The starting design is a 66-residue minibinder that lays three strands and their adjoining loops against a thioredoxin family protein from Streptococcus.

Target sequence: MKKWQTSVLVCASLLCLSACKNQSANQADNQSGDKQGQVSSQMAKQGEEVPDFELTGVDGKTYRLSDYKGKKVYLKFWASWCSICLASLPDTDELAKEESDDYIILTVISPGQKGEQAEEAFQKWYQGLDYKNLPVLLDPSGQLLASYGVRSYPTQAFIDKEGKLVKTQPGFMDKETILENLKTMN

Starting design: QELEELEEFFRRYARKHGYKEVEVFRNPNDGNYYYYIGDMMFSGLVDDMPEEVRRELEEYRRERAQ

The binder's third strand pairs backbone to backbone with the target, Met41 with target Phe172 and Ser43 with target Tyr153. Binder Phe25, Tyr34 and Ser43 gather around target Trp81. Nearby, binder Asn27, Asn29, Asp30 and Tyr34 hydrogen-bond to the backbone of target Gly115, and binder Asp48 forms a salt bridge with target Lys114. Every structure and effect on binding here is computed, so each is a plausible guess and none is a measurement. Each variant is made from the best design so far, the incumbent, and judged against it.

What happens if binder Asn27 goes to Gly and Ser43 to Trp?

Prediction: A large loss of binding. The variant cannot be placed reliably on the target. Glycine lacks the side chain with which Asn27 met target Gly115, and tryptophan may be too bulky for serine's place beside target Trp81, but either mutation could be responsible.

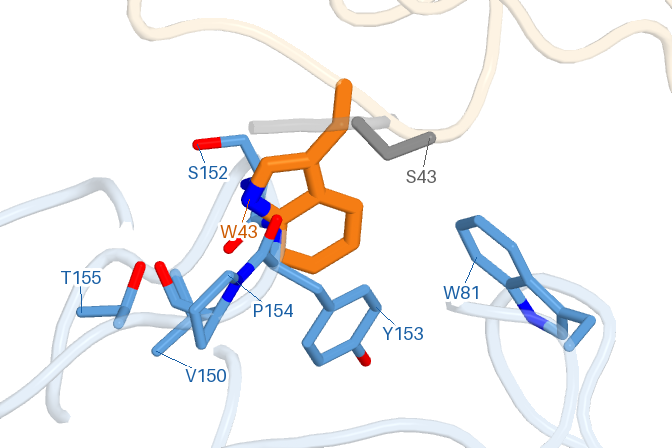
Ser43 to Trp, overlaid on the earlier pose, with the old side chain gray, the new one orange, and target residues including Trp81 and Tyr153 blue. Throughout, dashed lines are the polar contacts of just the one model drawn; the discussion ignores those that don't recur across predictions.

What does mutating binder Met40 to Glu do?

Prediction: It boosts binding, and this variant becomes the incumbent. Neither side chain at this loop position keeps a steady hold on the target, and binder Asn27 loses its packing against target Gly115. The contacts do not explain the gain.

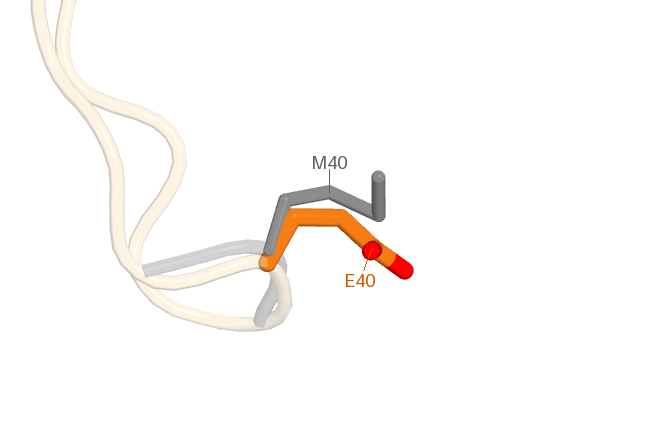
Met40 to Glu, with no target residue near enough to be drawn.

With Glu40 in place, how do binder Tyr36 to Glu and Ser43 to Ala fare?

Prediction: Together they strengthen binding, and both are carried forward. On the second strand, Tyr36 rested against target Ile84, whereas Glu36 hydrogen-bonds to the backbone and side chain of target Ser83. Ala43 keeps serine's contact with target Trp81 and its backbone pairing with Tyr153. A carboxylate plausibly suits the donors at Ser83, and a methyl group the tryptophan ring, though neither mutation can be credited alone.

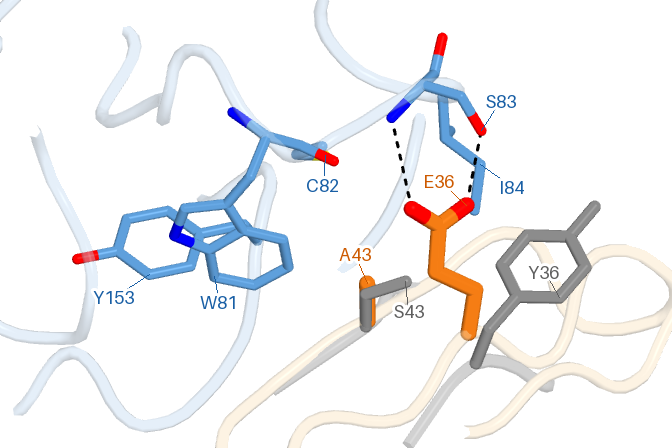
Tyr36 to Glu and Ser43 to Ala, with target Trp81, Ser83, Ile84 and Tyr153.

What if binder Asn27 is changed to Gln and Ala43 to Glu?

Prediction: Binding is greatly diminished. The longer Gln27 loses hold of target Gly115. Glu43 keeps the backbone pairing but leaves target Trp81 for Cys82, Ser83 and Ile84. The binder shifts, and its Phe25 and Asn29 lose their contacts too, so the new hydrogen bonds seem a poor trade.

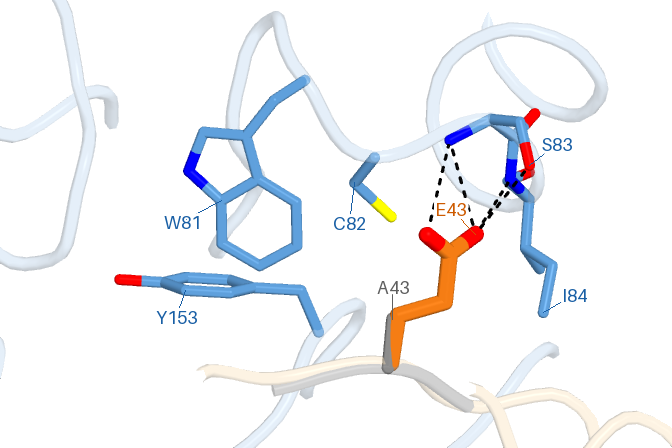
Ala43 to Glu, with target Trp81, Cys82, Ser83, Ile84 and Tyr153.

How does the third strand respond to binder Gly44 to Trp?

Prediction: The mutation is severely damaging. Glycine only grazed target Trp81 and Arg151, while tryptophan presses against Lys114 and the stretch from Val150 to Tyr153. The binder moves, which suggests that the original fit has no room for the ring.

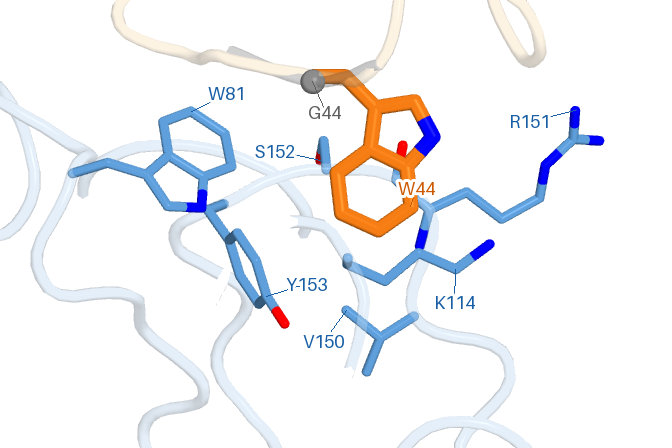
Gly44 to Trp, with the old binder overlaid on the new pose, near target Trp81, Lys114 and Val150 through Tyr153.

What follows from binder Ala43 to Trp together with Asp48 to Gln?

Prediction: Binding weakens sharply. Trp43 spreads from target Trp81 across Lys114 and Val150 through Tyr153, but the pose changes and the backbone bond to Tyr153 disappears. Neutral Gln48 gives up aspartate's salt bridge to target Lys114 and its backbone hydrogen bond to Arg151. Crowding and lost charge may both contribute.

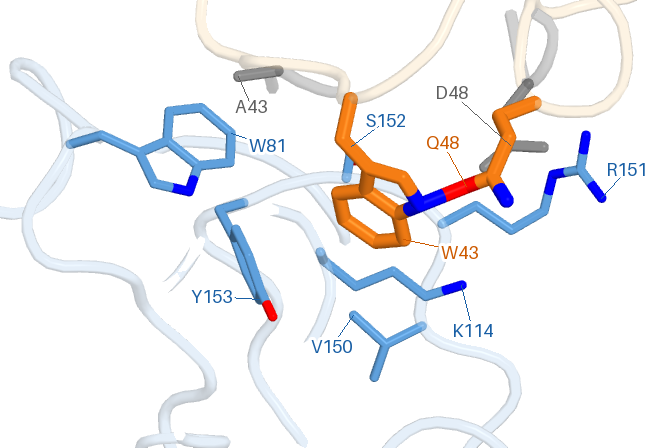
Ala43 to Trp and Asp48 to Gln, with the old binder overlaid on the new pose, near target Trp81, Lys114, Arg151 and Tyr153.

What about binder Asn29 to Asp with Tyr34 to Phe?

Prediction: A large loss, with no dependable pose to inspect. In the incumbent, the loop residue Asn29 bonds to the backbone of target Gly115, and Tyr34 to that of Lys114 and Gly115. Both mutations remove a side-chain hydrogen-bond donor, which may leave this target loop short of partners.

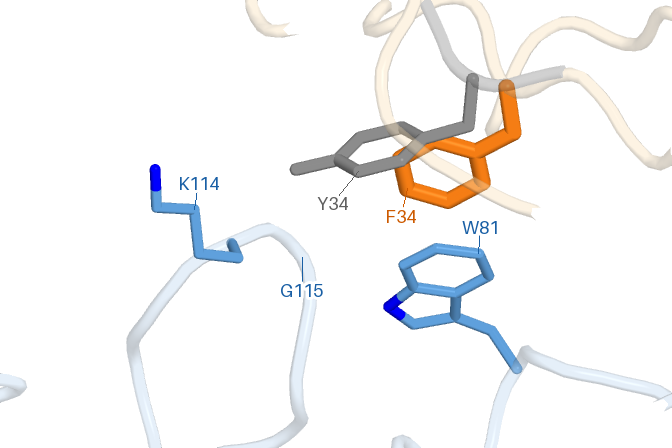
Tyr34 to Phe, with target Trp81, Lys114 and Gly115.

And if binder Tyr34 to Phe is paired with Phe25 to Trp?

Prediction: This pair diminishes binding. Phe34 still lies against target Trp81, Lys114 and Gly115, but the hydrogen bonds go with the hydroxyl. On the first strand, Trp25 only brushes Trp81, where Phe25 sat snugly. Binder Asn27 and Asn29 also lose their bonds to Gly115. The hydroxyl is a suspect common to both Phe34 variants, although neither isolates it.

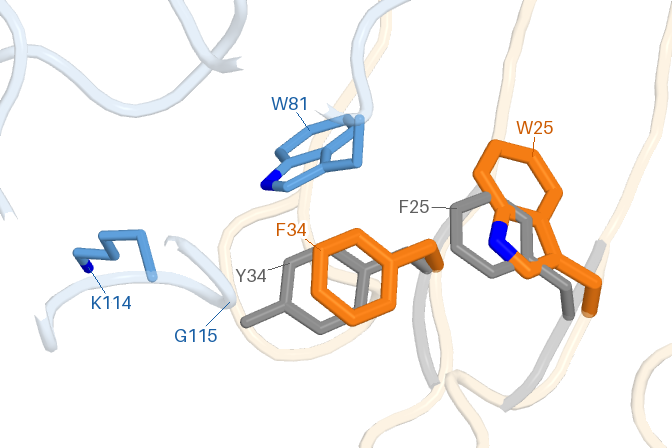
Phe25 to Trp and Tyr34 to Phe, with target Trp81, Lys114 and Gly115.

What is the effect of binder Phe42 to Val?

Prediction: It is advantageous, and Val42 joins Glu36, Glu40 and Ala43 in the incumbent. Phenylalanine was only skimming target Ile84, Ser152, Tyr153 and Gly171, whereas valine settles against Gly171. A compact, beta-branched residue generally favors a strand, and here it may also fit the target more closely.

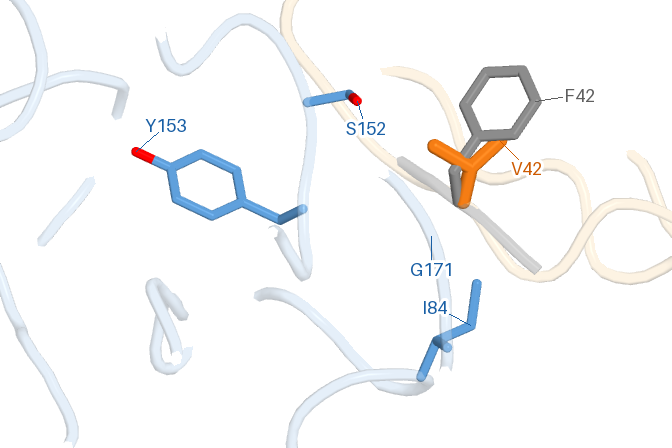
Phe42 to Val, with target Ile84, Ser152, Tyr153 and Gly171.

How does this incumbent take binder Phe25 to Leu and Tyr34 to Gln?

Prediction: The variant weakens binding. Leu25 has no lasting contact with target Trp81. Gln34 still touches that ring but lacks tyrosine's bonds to the backbone of target Lys114 and Gly115. Binder Leu45 now meets Trp81 and Lys114, apparently without making up the difference.

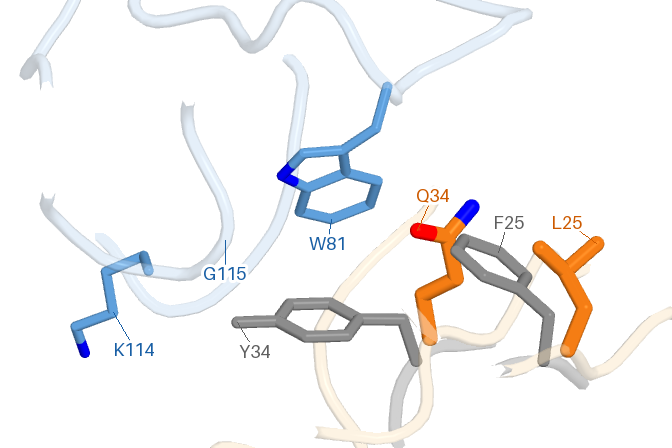
Phe25 to Leu and Tyr34 to Gln, with target Trp81, Lys114 and Gly115.

What does binder Tyr34 to Gln do by itself?

Prediction: It is damaging even alone. The same hydrogen bonds vanish, binder Phe25 and Ala43 come away from target Trp81, and binder Glu36 loses the backbone of target Ser83. Glutamine can donate hydrogen bonds, so polarity seems insufficient. Tyrosine's rigid ring probably both supports the packing and delivers the hydroxyl to the loop.

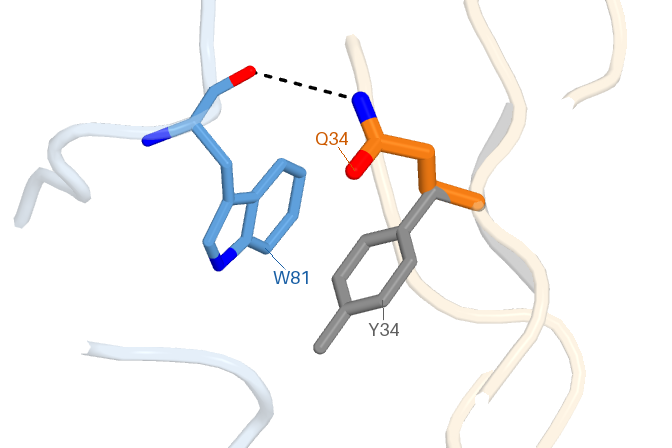
Tyr34 to Gln, with the old binder overlaid on the new pose, beside target Trp81.

What comes of binder Asp48 to Trp?

Prediction: A large loss of binding. The salt bridge to target Lys114 gives way to broad contact with Lys114 and Val150 through Tyr153, plus a hydrogen bond to the Val150 backbone. The binder repositions, its Phe25 leaving target Trp81 and its Asn27 leaving Gly115. Extra contact at one position can come at the expense of others.

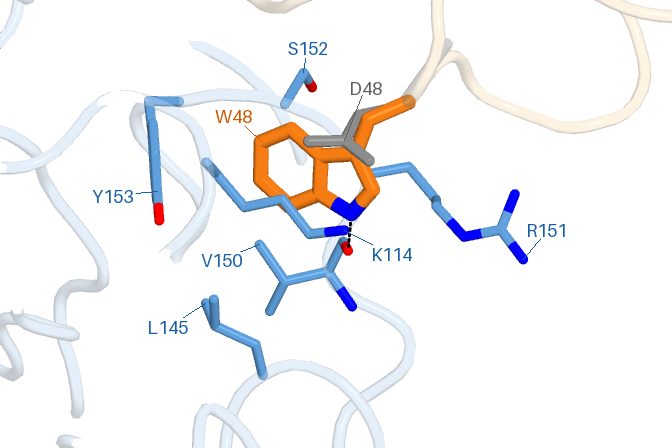
Asp48 to Trp, with the old binder overlaid on the new pose, near target Lys114, Leu145 and Val150 through Tyr153.

On the second strand, what if binder Ile37 goes to Tyr?

Prediction: Binding diminishes. Isoleucine had only a glancing contact with target Ile84. In an altered pose, Tyr37 meets Trp4 near the target's N-terminus, as do binder Tyr35 and Met49. This alternative patch appears not to repay the rearrangement.

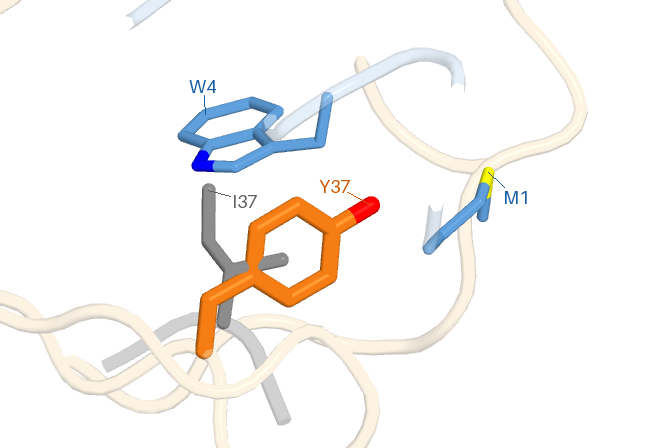
Ile37 to Tyr, with the old binder overlaid on the new pose, near target Met1 and Trp4.

How does binder Asp48 to Tyr compare with the incumbent?

Prediction: It greatly weakens binding. Tyrosine leans on target Lys114 and Arg151, but the salt bridge and the backbone hydrogen bond are gone. Glutamine, tryptophan and tyrosine all remove the negative charge here, and all appear in variants with large predicted losses, suggesting that this basic patch favors an acidic partner.

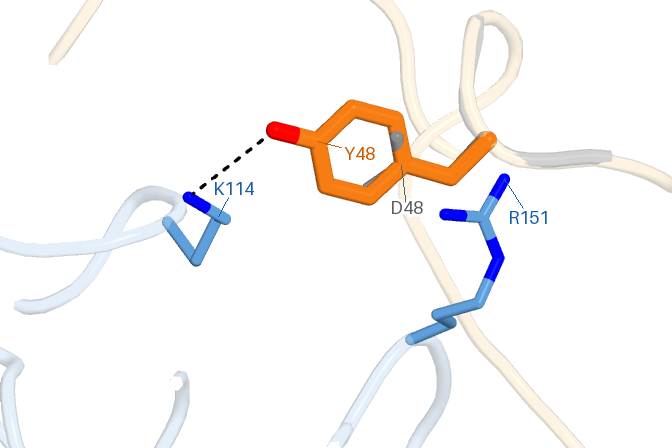
Asp48 to Tyr, with the old binder overlaid on the new pose, near target Lys114 and Arg151.

What happens with binder Gly44 to Ala?

Prediction: A loss of binding. Glycine lightly touched target Trp81 and Ser152, while alanine sits against Ser152 and the pose shifts. With tryptophan more damaging still, the likely reading is that even a methyl group crowds this spot.

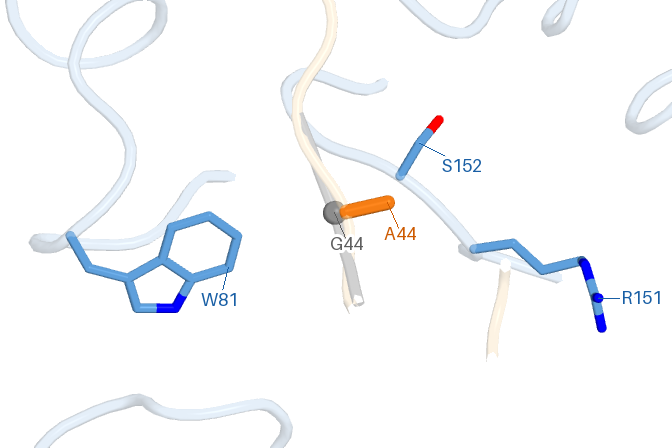
Gly44 to Ala, with the old binder overlaid on the new pose, near target Trp81, Arg151 and Ser152.

The best design overall carries Tyr36 to Glu, Met40 to Glu, Phe42 to Val and Ser43 to Ala. It shows a large predicted gain over the start, and its interface is modelled with confidence.

Final design: QELEELEEFFRRYARKHGYKEVEVFRNPNDGNYYYEIGDEMVAGLVDDMPEEVRRELEEYRRERAQ

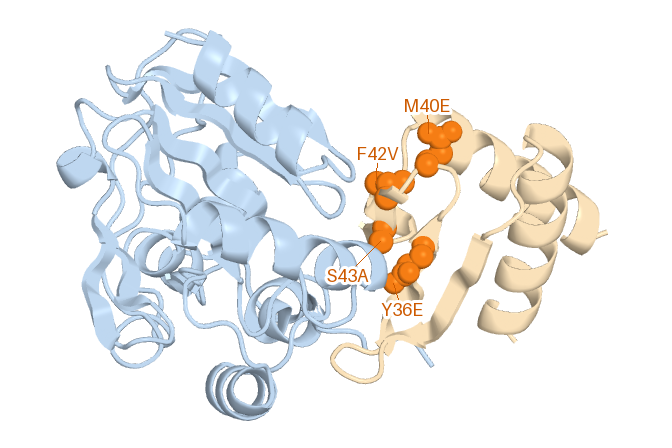
The final complex, with the target pale blue, the binder pale orange, and side chains that differ from the start as orange spheres.

What, then, does this target want? The predictions favor a binder strand that pairs with the backbone of target Phe172 and Tyr153 through Met41 and Ala43, with compact residues along it: valine at 42, alanine at 43 and glycine at 44. They favor binder Phe25 and Tyr34 against target Trp81, with the tyrosine hydroxyl joining binder Asn27, Asn29 and Asp30 at the target's Gly115 loop. They also favor acidic side chains at binder 48, facing target Lys114 and Arg151, and probably at 36, facing target Ser83. Binder Glu40 is preferred for reasons the contacts do not reveal. The changes they discourage are bulk at binder 43, a side chain at 44, tyrosine at 37, removal of donors facing Gly115, and loss of the charge at 48.